# Side-chain changes in a minibinder against a lipase-related protein

A phenylalanine on one of the target's helices, with leucines and another phenylalanine close by, marked the site studied here. The target was inactive pancreatic lipase-related protein 1-like from Neoheterodontei, or possibly one domain of it. The binder was a helical protein of 93 residues.

Target sequence: MSLFSNLRTAVIAVAAVLNIGSKDVCYEGLGCFSNETPFNNAAGSLPQSPEEVGVVFMLYTRNSRLSPQILSTEPALIRASYFSGHRKSVLIVHGFRDDGREDWLVDMKDALLQMEDLNVIIVDWEKGAGALEYNQAVANCRVVGAMTARLLQALNEQRKARYSDMHIIGHSLGAHVAGYVGERIASLGRITGLDPAGLAFEGKPDNVRLDPSDADFVDVIHTDGQPVTSLGFGSSKPMGDADFYPNGGKDQPGCKSAEKHLIKLITGKFKSFQKGVGCDHTRARDYFIESIYNRCNFSASKCPDFDAFIRGDCPCFLKYCARMGYYANPDHTGSFYLVTNGTAPFCVQ

Starting binder sequence: SKMEKKLKALAKESDEELKENADFLFAQLYFLAVYFADKVEETGSKKYLKIFKMVIDNMERVFKVRKEKNEKVKRKKIFIIVFLKLFLKKLKK

Modelled complex:
């Protein structure tokens, strides 16, 4: 019988040269990572080493708003930094082919420090997120999560930072990195998933992806939650204690259709086309950043679906109302719907 | 190159095997197209241009084998392929 009847053959042709025959890898201080079920979601890819993934933890505080201090588990680096266990900590994790200097990360860090005296840590995994093949970046998320969990444990031990005061915000693949951190840290305070990556994660068990057990409160903003059949980058399925679906969670106003991006080909670079295709996926970051300024509530109604919301079947009151974004109330759980403007300011109410 | 060998191997896969994984393959090929388009734009490399074309050829075949029934999805995938082909022509200038 030909091996071509194997469901894995075509997918394996892209990925399999990397790790044929290996079932796991082990890294000092992080443990072992298997590519067998349930972690067969990356087509057999095994995570790269900590050195290859290259995580850099960039600390920003009000005392050093523009210049990051590099953190590690090394006591001397933690001691020399402005990190304080008396402040809440917010970690921001980027996704596939981003880096820690992207405008949206800087903008979110600036918004956070303007509004609150925090430890803000950007988890820059540019090398691991920049893998040529998506499946390698998917596998690498597990090492990023493990390395980040070790940092948080060191901050807890050496600076008495409480896990309940820690909030991890992850976009796309970064949402699942946050989930892996939560699997290693009991009583992590909050995880916010900004349009968690659907490709390779949707339909997988809880220990493979972000889920409500990964923190005391998990909230998710869905903006490009279409199935992979529609080339959607986000997830359509609820993943948190509170799941928010602005504009239905699939298509965002102000994101032009793919057809309209042809005009930019004549005058622009491929990057402009790429931004247009990913507009819905990245809008979750824009909504969250705007929410930090506390100028508008992003009020959302608990509803069974978007059609019911549009019909007016879901009045917003008490526990049936929730704020999307930074000021979400952990006591308000379920699936919540709202509409936004197509341009900033996005918040209607 | 190693990527060229992978793309050639993919091009030789049976329609039946491609169909079973078509949507997943299309998404991964799109990410490769993005990478190589950026590399051609950055460097002008004829080698990267060849690989970019191979990625587009595979995307087109995977799309045809898929026989997508959802018209909204079908139009979206067609549009992406058309755009990538037009961009390929721009890069060959």
């Amino acid at each position: 019988m030909s091996l071509f009847s194997n469901l894995r053959t075509a997918v394996i042709a892209v990925a399999a040269v990397l790790n044929i025959g290996s079932k796991d890898v082990c890294y000092e201080g992080l443990g072992c990572f298997s590519n067998e079920t349930p972690f067969n979601n990356a087509a057999g890819s095994l995570p790269q080493s900590p050195e290859e993934v290259g995580v850099v933890f960039m600390l920003y505080t009000r005392n050093s708003r523009l210049s990051p201090q590099i953190l590690s588990t090394e006591p001397a680096l933690i001691r020399a930094s402005y990190f304080s266990g008396h402040r809440k900590s917010v970690l921001i994790v980027h996704g596939f082919r981003d880096d820690g200097r992207e405008d949206w990360l800087v903008d979110m860090k600036d918004a956070l420090l303007q509004m609150e005296d925090l430890n803000v840590i950007i988890v820059d995994w540019e090398k691991g997120a920049g893998a040529l093949e998506y499946n390698q970046a998917v596998a690498n998320c597990r090492v990023v999560g493990a390395m980040t969990a070790r940092l948080l444990q060191a901050l807890n031990e050496q600076r008495k930072a409480r896990y309940s005061d820690m909030h991890i915000i992850g976009h796309s693949l970064g949402a699942h990195v946050a989930g892996y951190v939560g699997e290693r840290i009991a009583s992590l305070g909050r995880i916010t998933g900004l349009d968690p990556a659907g490709l390779a994660f949707e339909g997988k068990p809880d220990n493979v992806r972000l889920d409500p057990s990964d923190a005391d409160f998990v909230d998710v903003i869905h903006t490009d939650g279409q199935p992979v059949t529609s080339l959607g980058f986000g997830s359509s399925k609820p993943m948190g204690d509170a799941d928010f679906y602005p504009n239905g969670g699939k298509d965002q106003p102000g994101c032009k259709s793919a057809e309209k991006h042809l005009i930019k080909l004549i005058t622009g670079k491929f990057k402009s086309f790429q931004k247009g295709v990913g507009c819905d996926h990245t809008r979750a970051r824009d909504y969250f950043i705007e929410s930090i300024y506390n100028r508008c509530n992003f009020s959302a109604s608990k509803c069974p679906d978007f059609d019911a919301f549009i019909r007016g079947d879901c009045p917003c009151f008490l526990k049936y109302c929730a704020r999307m974004g930074y000021y979400a109330n952990p006591d308000h759980t379920g699936s919540f719907y709202l509409v936004t403007n197509g341009t900033a300011p996005f918040c209607v109410q | 190159s190693k990527m060229e060998k992978k793309l050639k191997a993919l091009a030789k896969e049976s329609d039946e095997e491609l169909k079973e994984n078509a949507d997943f393959l299309f998404a991964q090929l799109y990410f490769l197209a993005v990478y190589f388009a950026d590399k051609v734009e950055e460097t002008g490399s004829k080698k990267y241009l060849k690989i970019f074309k191979m990625v587009i050829d595979n995307m087109e075949r995977v799309f045809k084998v898929r026989k997508e029934k959802n018209e909204k999805v079908k139009r979206k995938k067609i549009f992406i392929i058309v755009f990538l082909k037009l961009f390929l022509k721009k890069l060959k200038k």

That phenylalanine, target F270, faced binder helices 2 and 4. Helix 2 also ran past target loops carrying F96, R97, L132, L199 and F233. All structures and outcomes were computed, and no affinity was measured. Mutations always refer to the binder, and each mutant was built from and compared with the reference, the best design up to that point.

## 1. Q28M/L32V/Y35E

All three mutations lay in helix 2. Q28 had hydrogen-bonded to target N135, L32 had rested against target L132, and Y35 had contacted target R97 and L132.

The calculation disfavored the mutant, and the starting design remained the reference. No reliable binding pose emerged. Losing an amide and trimming the cover over L132 could both have mattered, but their effects could not be separated.

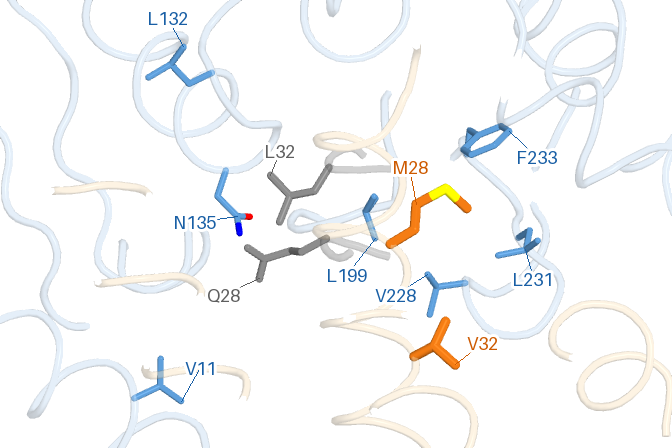
Q28M and L32V near target L132, N135 and L199, with old side chains in gray, new ones in orange and target residues in blue. The close-ups each come from a single predicted structure, whose polar contacts are dashed; the description keeps to bonds found in a majority of the models.

## 2. F31D

Aspartate replaced F31 in helix 2. The ring had sat among target F96, Y134, L199 and F233, while its backbone hydrogen-bonded to target R97.

This mutant was disfavored and set aside. It could not be placed on the target with confidence, probably because a short, charged side chain neither fills a hydrophobic pocket nor gives up its water easily.

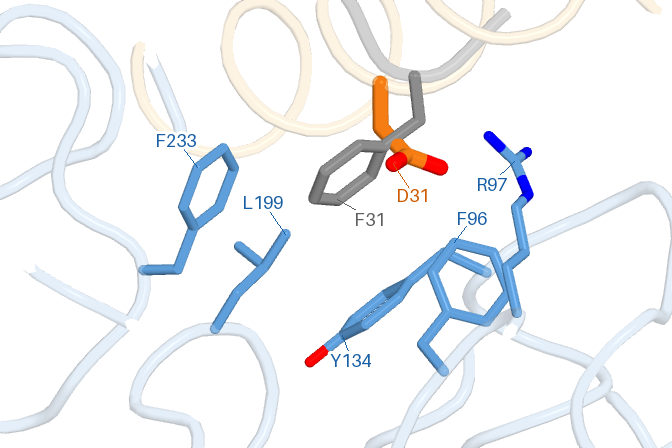
F31D with target F96, R97, Y134, L199 and F233.

## 3. Y30L/K77H/F79Y

Y30, in helix 2, had leaned on target F233. In helix 4, K77 had hydrogen-bonded to the backbone of target T229, and F79 had met target A258 and L262.

The combination was favored by the calculation and became the reference. In a shifted pose, L30 only grazed target L231, H77 lay against T229, and Y79 contacted target E259 and L262. Binder A27 and R66 also reached target V228 and T229, respectively, while binder F26 lost L231. The hydroxyl of Y79 may have suited the polar edge near E259, though no single mutation could be credited.

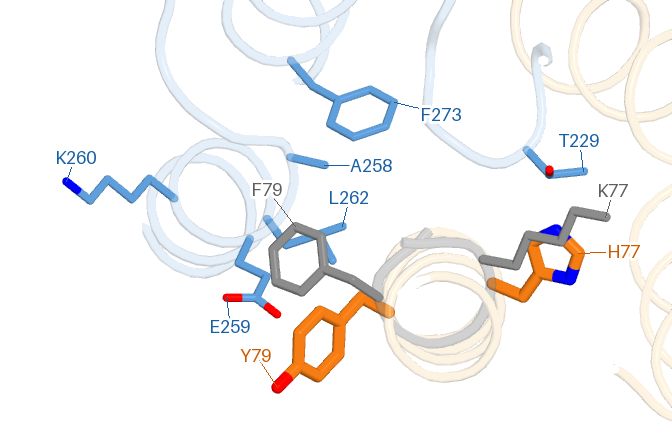
F79Y and K77H with target T229, A258, E259 and L262.

## 4. A27V

Valine took the place of A27, whose methyl group on helix 2 had touched target V228.

The calculation favored the larger residue, which was carried forward. V27 kept V228 and added target L199 and F233, suggesting that it filled hydrophobic space left empty by alanine. The pose moved again, bringing binder F26 and H77 against target L231.

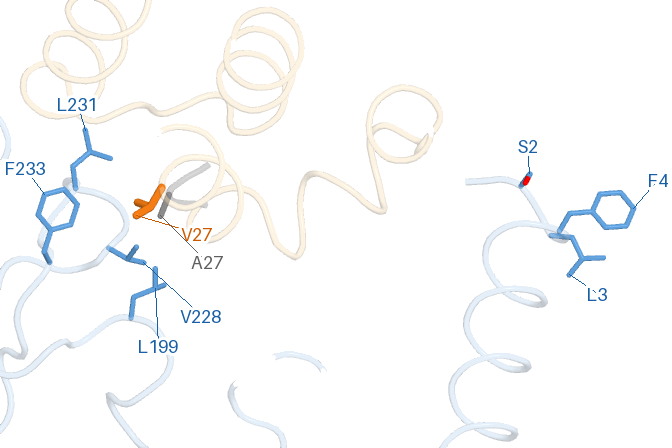
A27V with target L199, V228, L231 and F233.

## 5. V34I

This mutation added one carbon to V34, which had contacted target F270 and Q274 from helix 2.

Isoleucine was favored, and the mutant became the reference. Its partners were unchanged, so the contacts alone did not explain the gain. A closer fit against the F270 ring was one possibility.

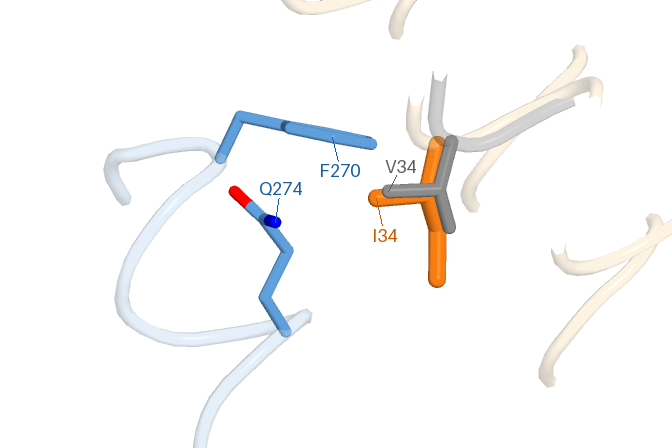
V34I beside target F270 and Q274.

## 6. N70D

N70, in a binder loop, had made no lasting contact with the target. Aspartate gave the position a negative charge.

The calculation was essentially indifferent, and the reference kept its asparagine. D70 also stayed clear of the target, which probably explained the tolerance. Elsewhere, binder F24 gained target N135 and binder L86 lost target L265.

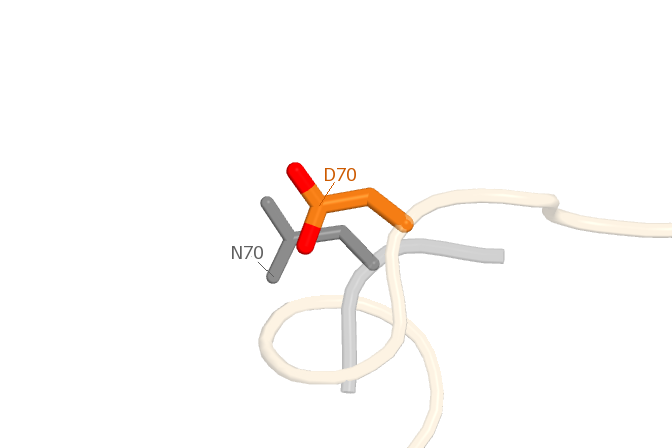
N70D, with no target residue near enough to be drawn.

## 7. L30V/I34F/Y35E

Three positions in helix 2 changed together. L30 had brushed target F233 and V277, I34 had contacted target F270 and Q274, and Y35 had lain against target R97 and L132.

Strongly disfavored by the calculation, the mutant was dropped. It yielded no dependable pose. The bulky F34 may have crowded F270, and E35 would have been a poor partner for L132. Y35E had also been part of mutant 1, but it was never tested alone.

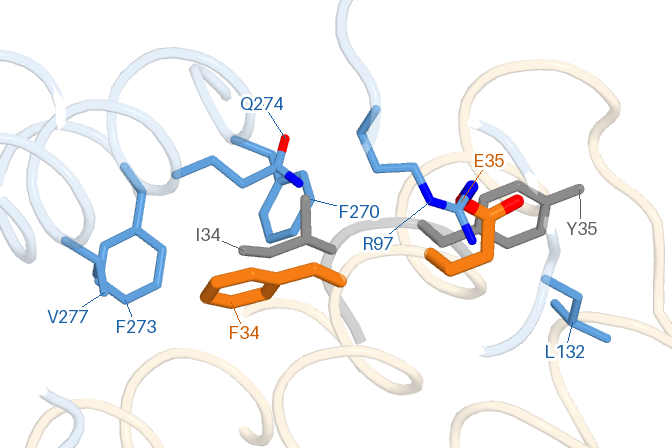
I34F and Y35E with target R97, L132, F270 and Q274.

## 8. F36E

Glutamate was substituted for F36, a helix 2 residue whose only target partner had been L132.

The calculation came down heavily against this change, and F36 was retained. E36 scarcely reached L132, and binder L84 lost target F273. The leucine apparently needed a nonpolar cover, which a carboxylate could not supply.

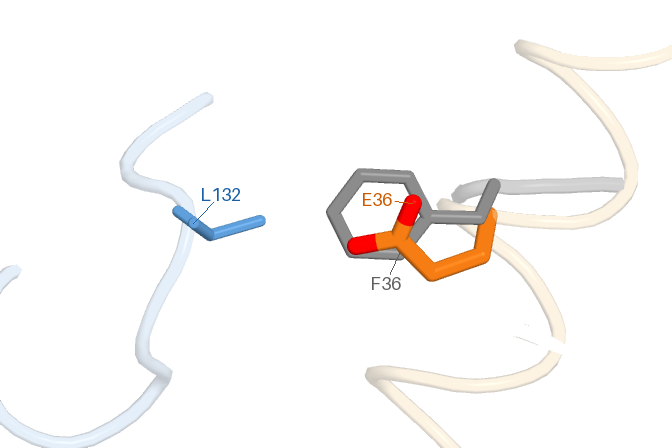
F36E beside target L132.

## 9. Q28V

Valine replaced Q28 in helix 2. In the reference, this glutamine had made only faint contact with target N135.

The mutant was strongly disfavored and was discarded. No trustworthy pose was found, a larger effect than the faint contact explained. Like the methionine in mutant 1, valine could not form the side-chain hydrogen bond to N135 seen in the starting design, so the amide may have mattered more than it appeared to.

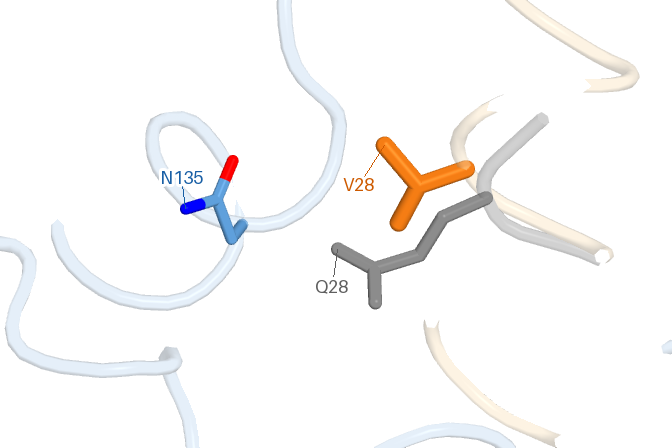
Q28V beside target N135.

## 10. L30E

L30 of helix 2, lightly in touch with target F233 and V277, became glutamate.

The calculation disfavored this by a wide margin, and leucine stayed. The mutant had no convincing placement on the target. Although the leucine had made little contact, its surroundings were hydrophobic, and burying a charge there was probably costly.

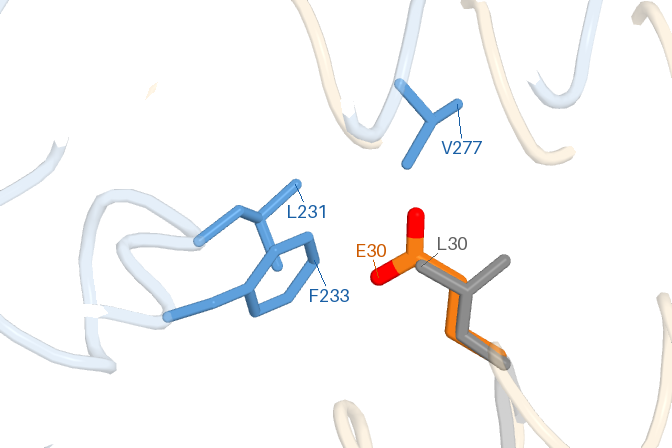
L30E, overlaid on the reference pose, with target L231, F233 and V277.

## 11. F36Y/H77K/F83K

F36 of helix 2 had covered target L132. In helix 4, H77 had contacted target L231, and F83 had nestled among target L262, L265, F270 and F273.

Together the mutations were strongly disfavored, and none was kept. The pose shifted, with Y36 still on L132 and K77 just reaching target T229. K83 touched L265 and target I266 but neither phenylalanine. Binder R66 and K76 also lost their hydrogen bonds to the target backbone. Putting lysine into a hydrophobic cluster was the likeliest cause, though it was not isolated.

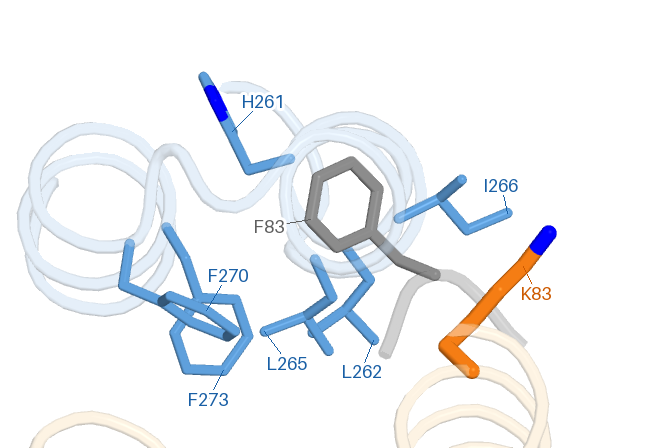
F83K with target L262, L265, I266, F270 and F273.

## 12. F83L

Here F83 alone was changed, to leucine, at its site against target L262, L265, F270 and F273.

The mutant was disfavored by the calculation, leaving the reference as it was. L83 held the other partners but lost F270, and binder L86 slipped off L265. Hydrophobicity alone seemed insufficient without the reach of the ring.

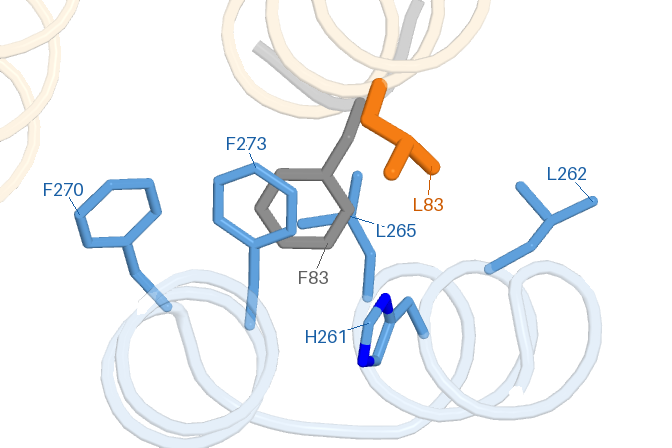
F83L with target L262, L265, F270 and F273.

## 13. F31M

Methionine replaced F31 of helix 2 in the pocket formed by target F96, Y134, L199 and F233.

The calculation strongly disfavored the substitution, so phenylalanine remained. M31 preserved the backbone hydrogen bond to target R97 and the contacts with Y134 and F233, but lost F96 and L199. Together with F31D, this suggested that the pocket needed a broad aromatic side chain to span it.

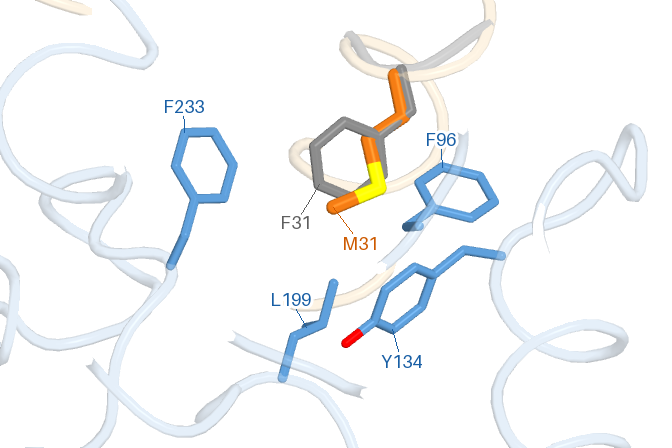
F31M with target F96, Y134, L199 and F233.

## 14. D38N

D38, in helix 2, had hydrogen-bonded to target Q274. Asparagine offered nearly the same shape without the charge.

This change was favored by the calculation and entered the reference. N38 kept the hydrogen bond and also settled against target F270. A neutral amide was probably easier than a carboxylate to accommodate beside that ring.

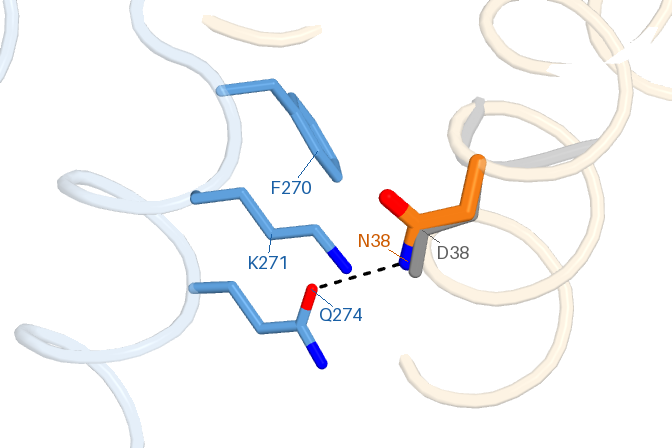
D38N with target F270, K271 and Q274.

## 15. F83V

Valine was placed at position 83 in helix 4, where the reference phenylalanine had contacted target H261, L265, F270 and F273.

The calculation disfavored valine, and it was not adopted. V83 touched target L262, L265 and F273 but missed H261 and F270. Like leucine and lysine, it had lost F270, which supported the inference that this position needed to reach that ring.

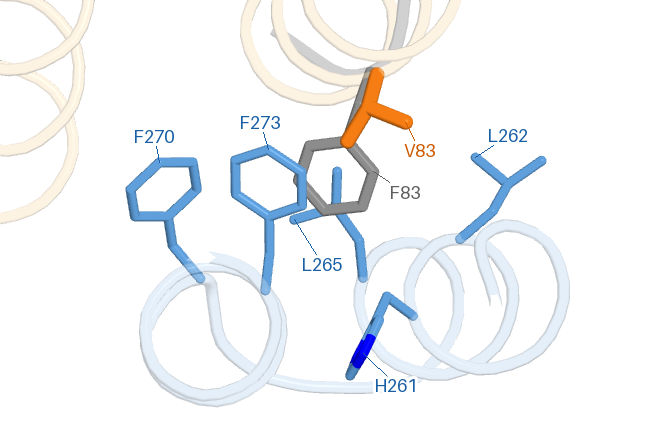
F83V with target H261, L262, L265, F270 and F273.

## 16. F87K

Lysine replaced F87, which had rested on target F270 from farther along helix 4.

The mutant was disfavored, and F87 was kept. K87 still contacted F270, while binder V27 lost target V228. A flexible, charged chain was presumably a poorer cover for F270 than another aromatic ring.

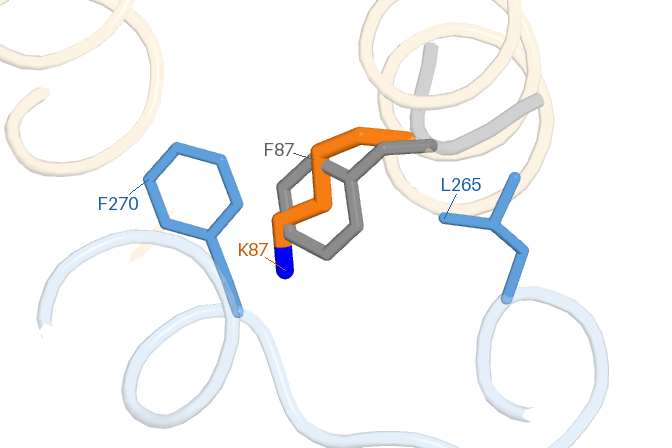
F87K with target L265 and F270.

## What the target wanted from a binder

The best design was mutant 14, which carried A27V/Y30L/V34I/D38N/K77H/F79Y. The calculation strongly favored it over the starting design and predicted its interface with confidence.

Final binder sequence: SKMEKKLKALAKESDEELKENADFLFVQLLFLAIYFANKVEETGSKKYLKIFKMVIDNMERVFKVRKEKNEKVKRKHIYIIVFLKLFLKKLKK

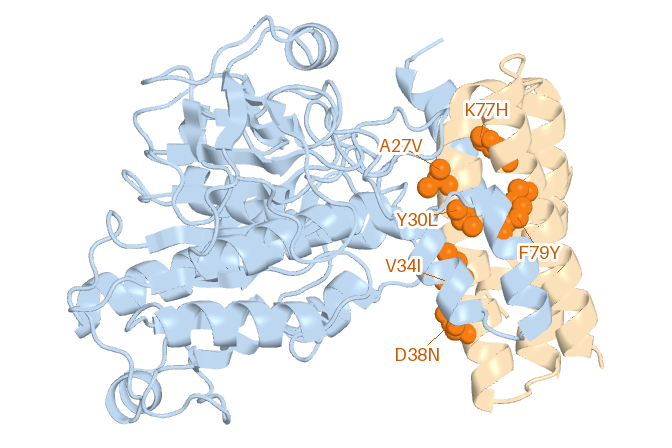
The final complex, with the target in pale blue, the binder in pale orange and side chains differing from the start as orange spheres.

The predictions favored close hydrophobic coverage of both the target's loops and its helical patch. On the loops, this meant phenylalanine at binder position 31 for the pocket of target F96, Y134, L199 and F233, valine at 27 beside it, and phenylalanine at 36 over target L132. Around target F270, it meant isoleucine at binder position 34 and phenylalanines at 83 and 87.

Neutral amides were preferred at binder positions 28 and 38, where the final model showed hydrogen bonds to target N135 and Q274. L30, H77 and Y79 were favored only as a group. The changes to avoid, according to the predictions, were charges at binder positions 30, 31, 36 and 87, nonaromatic replacements at 31 and 83, and valine at 28.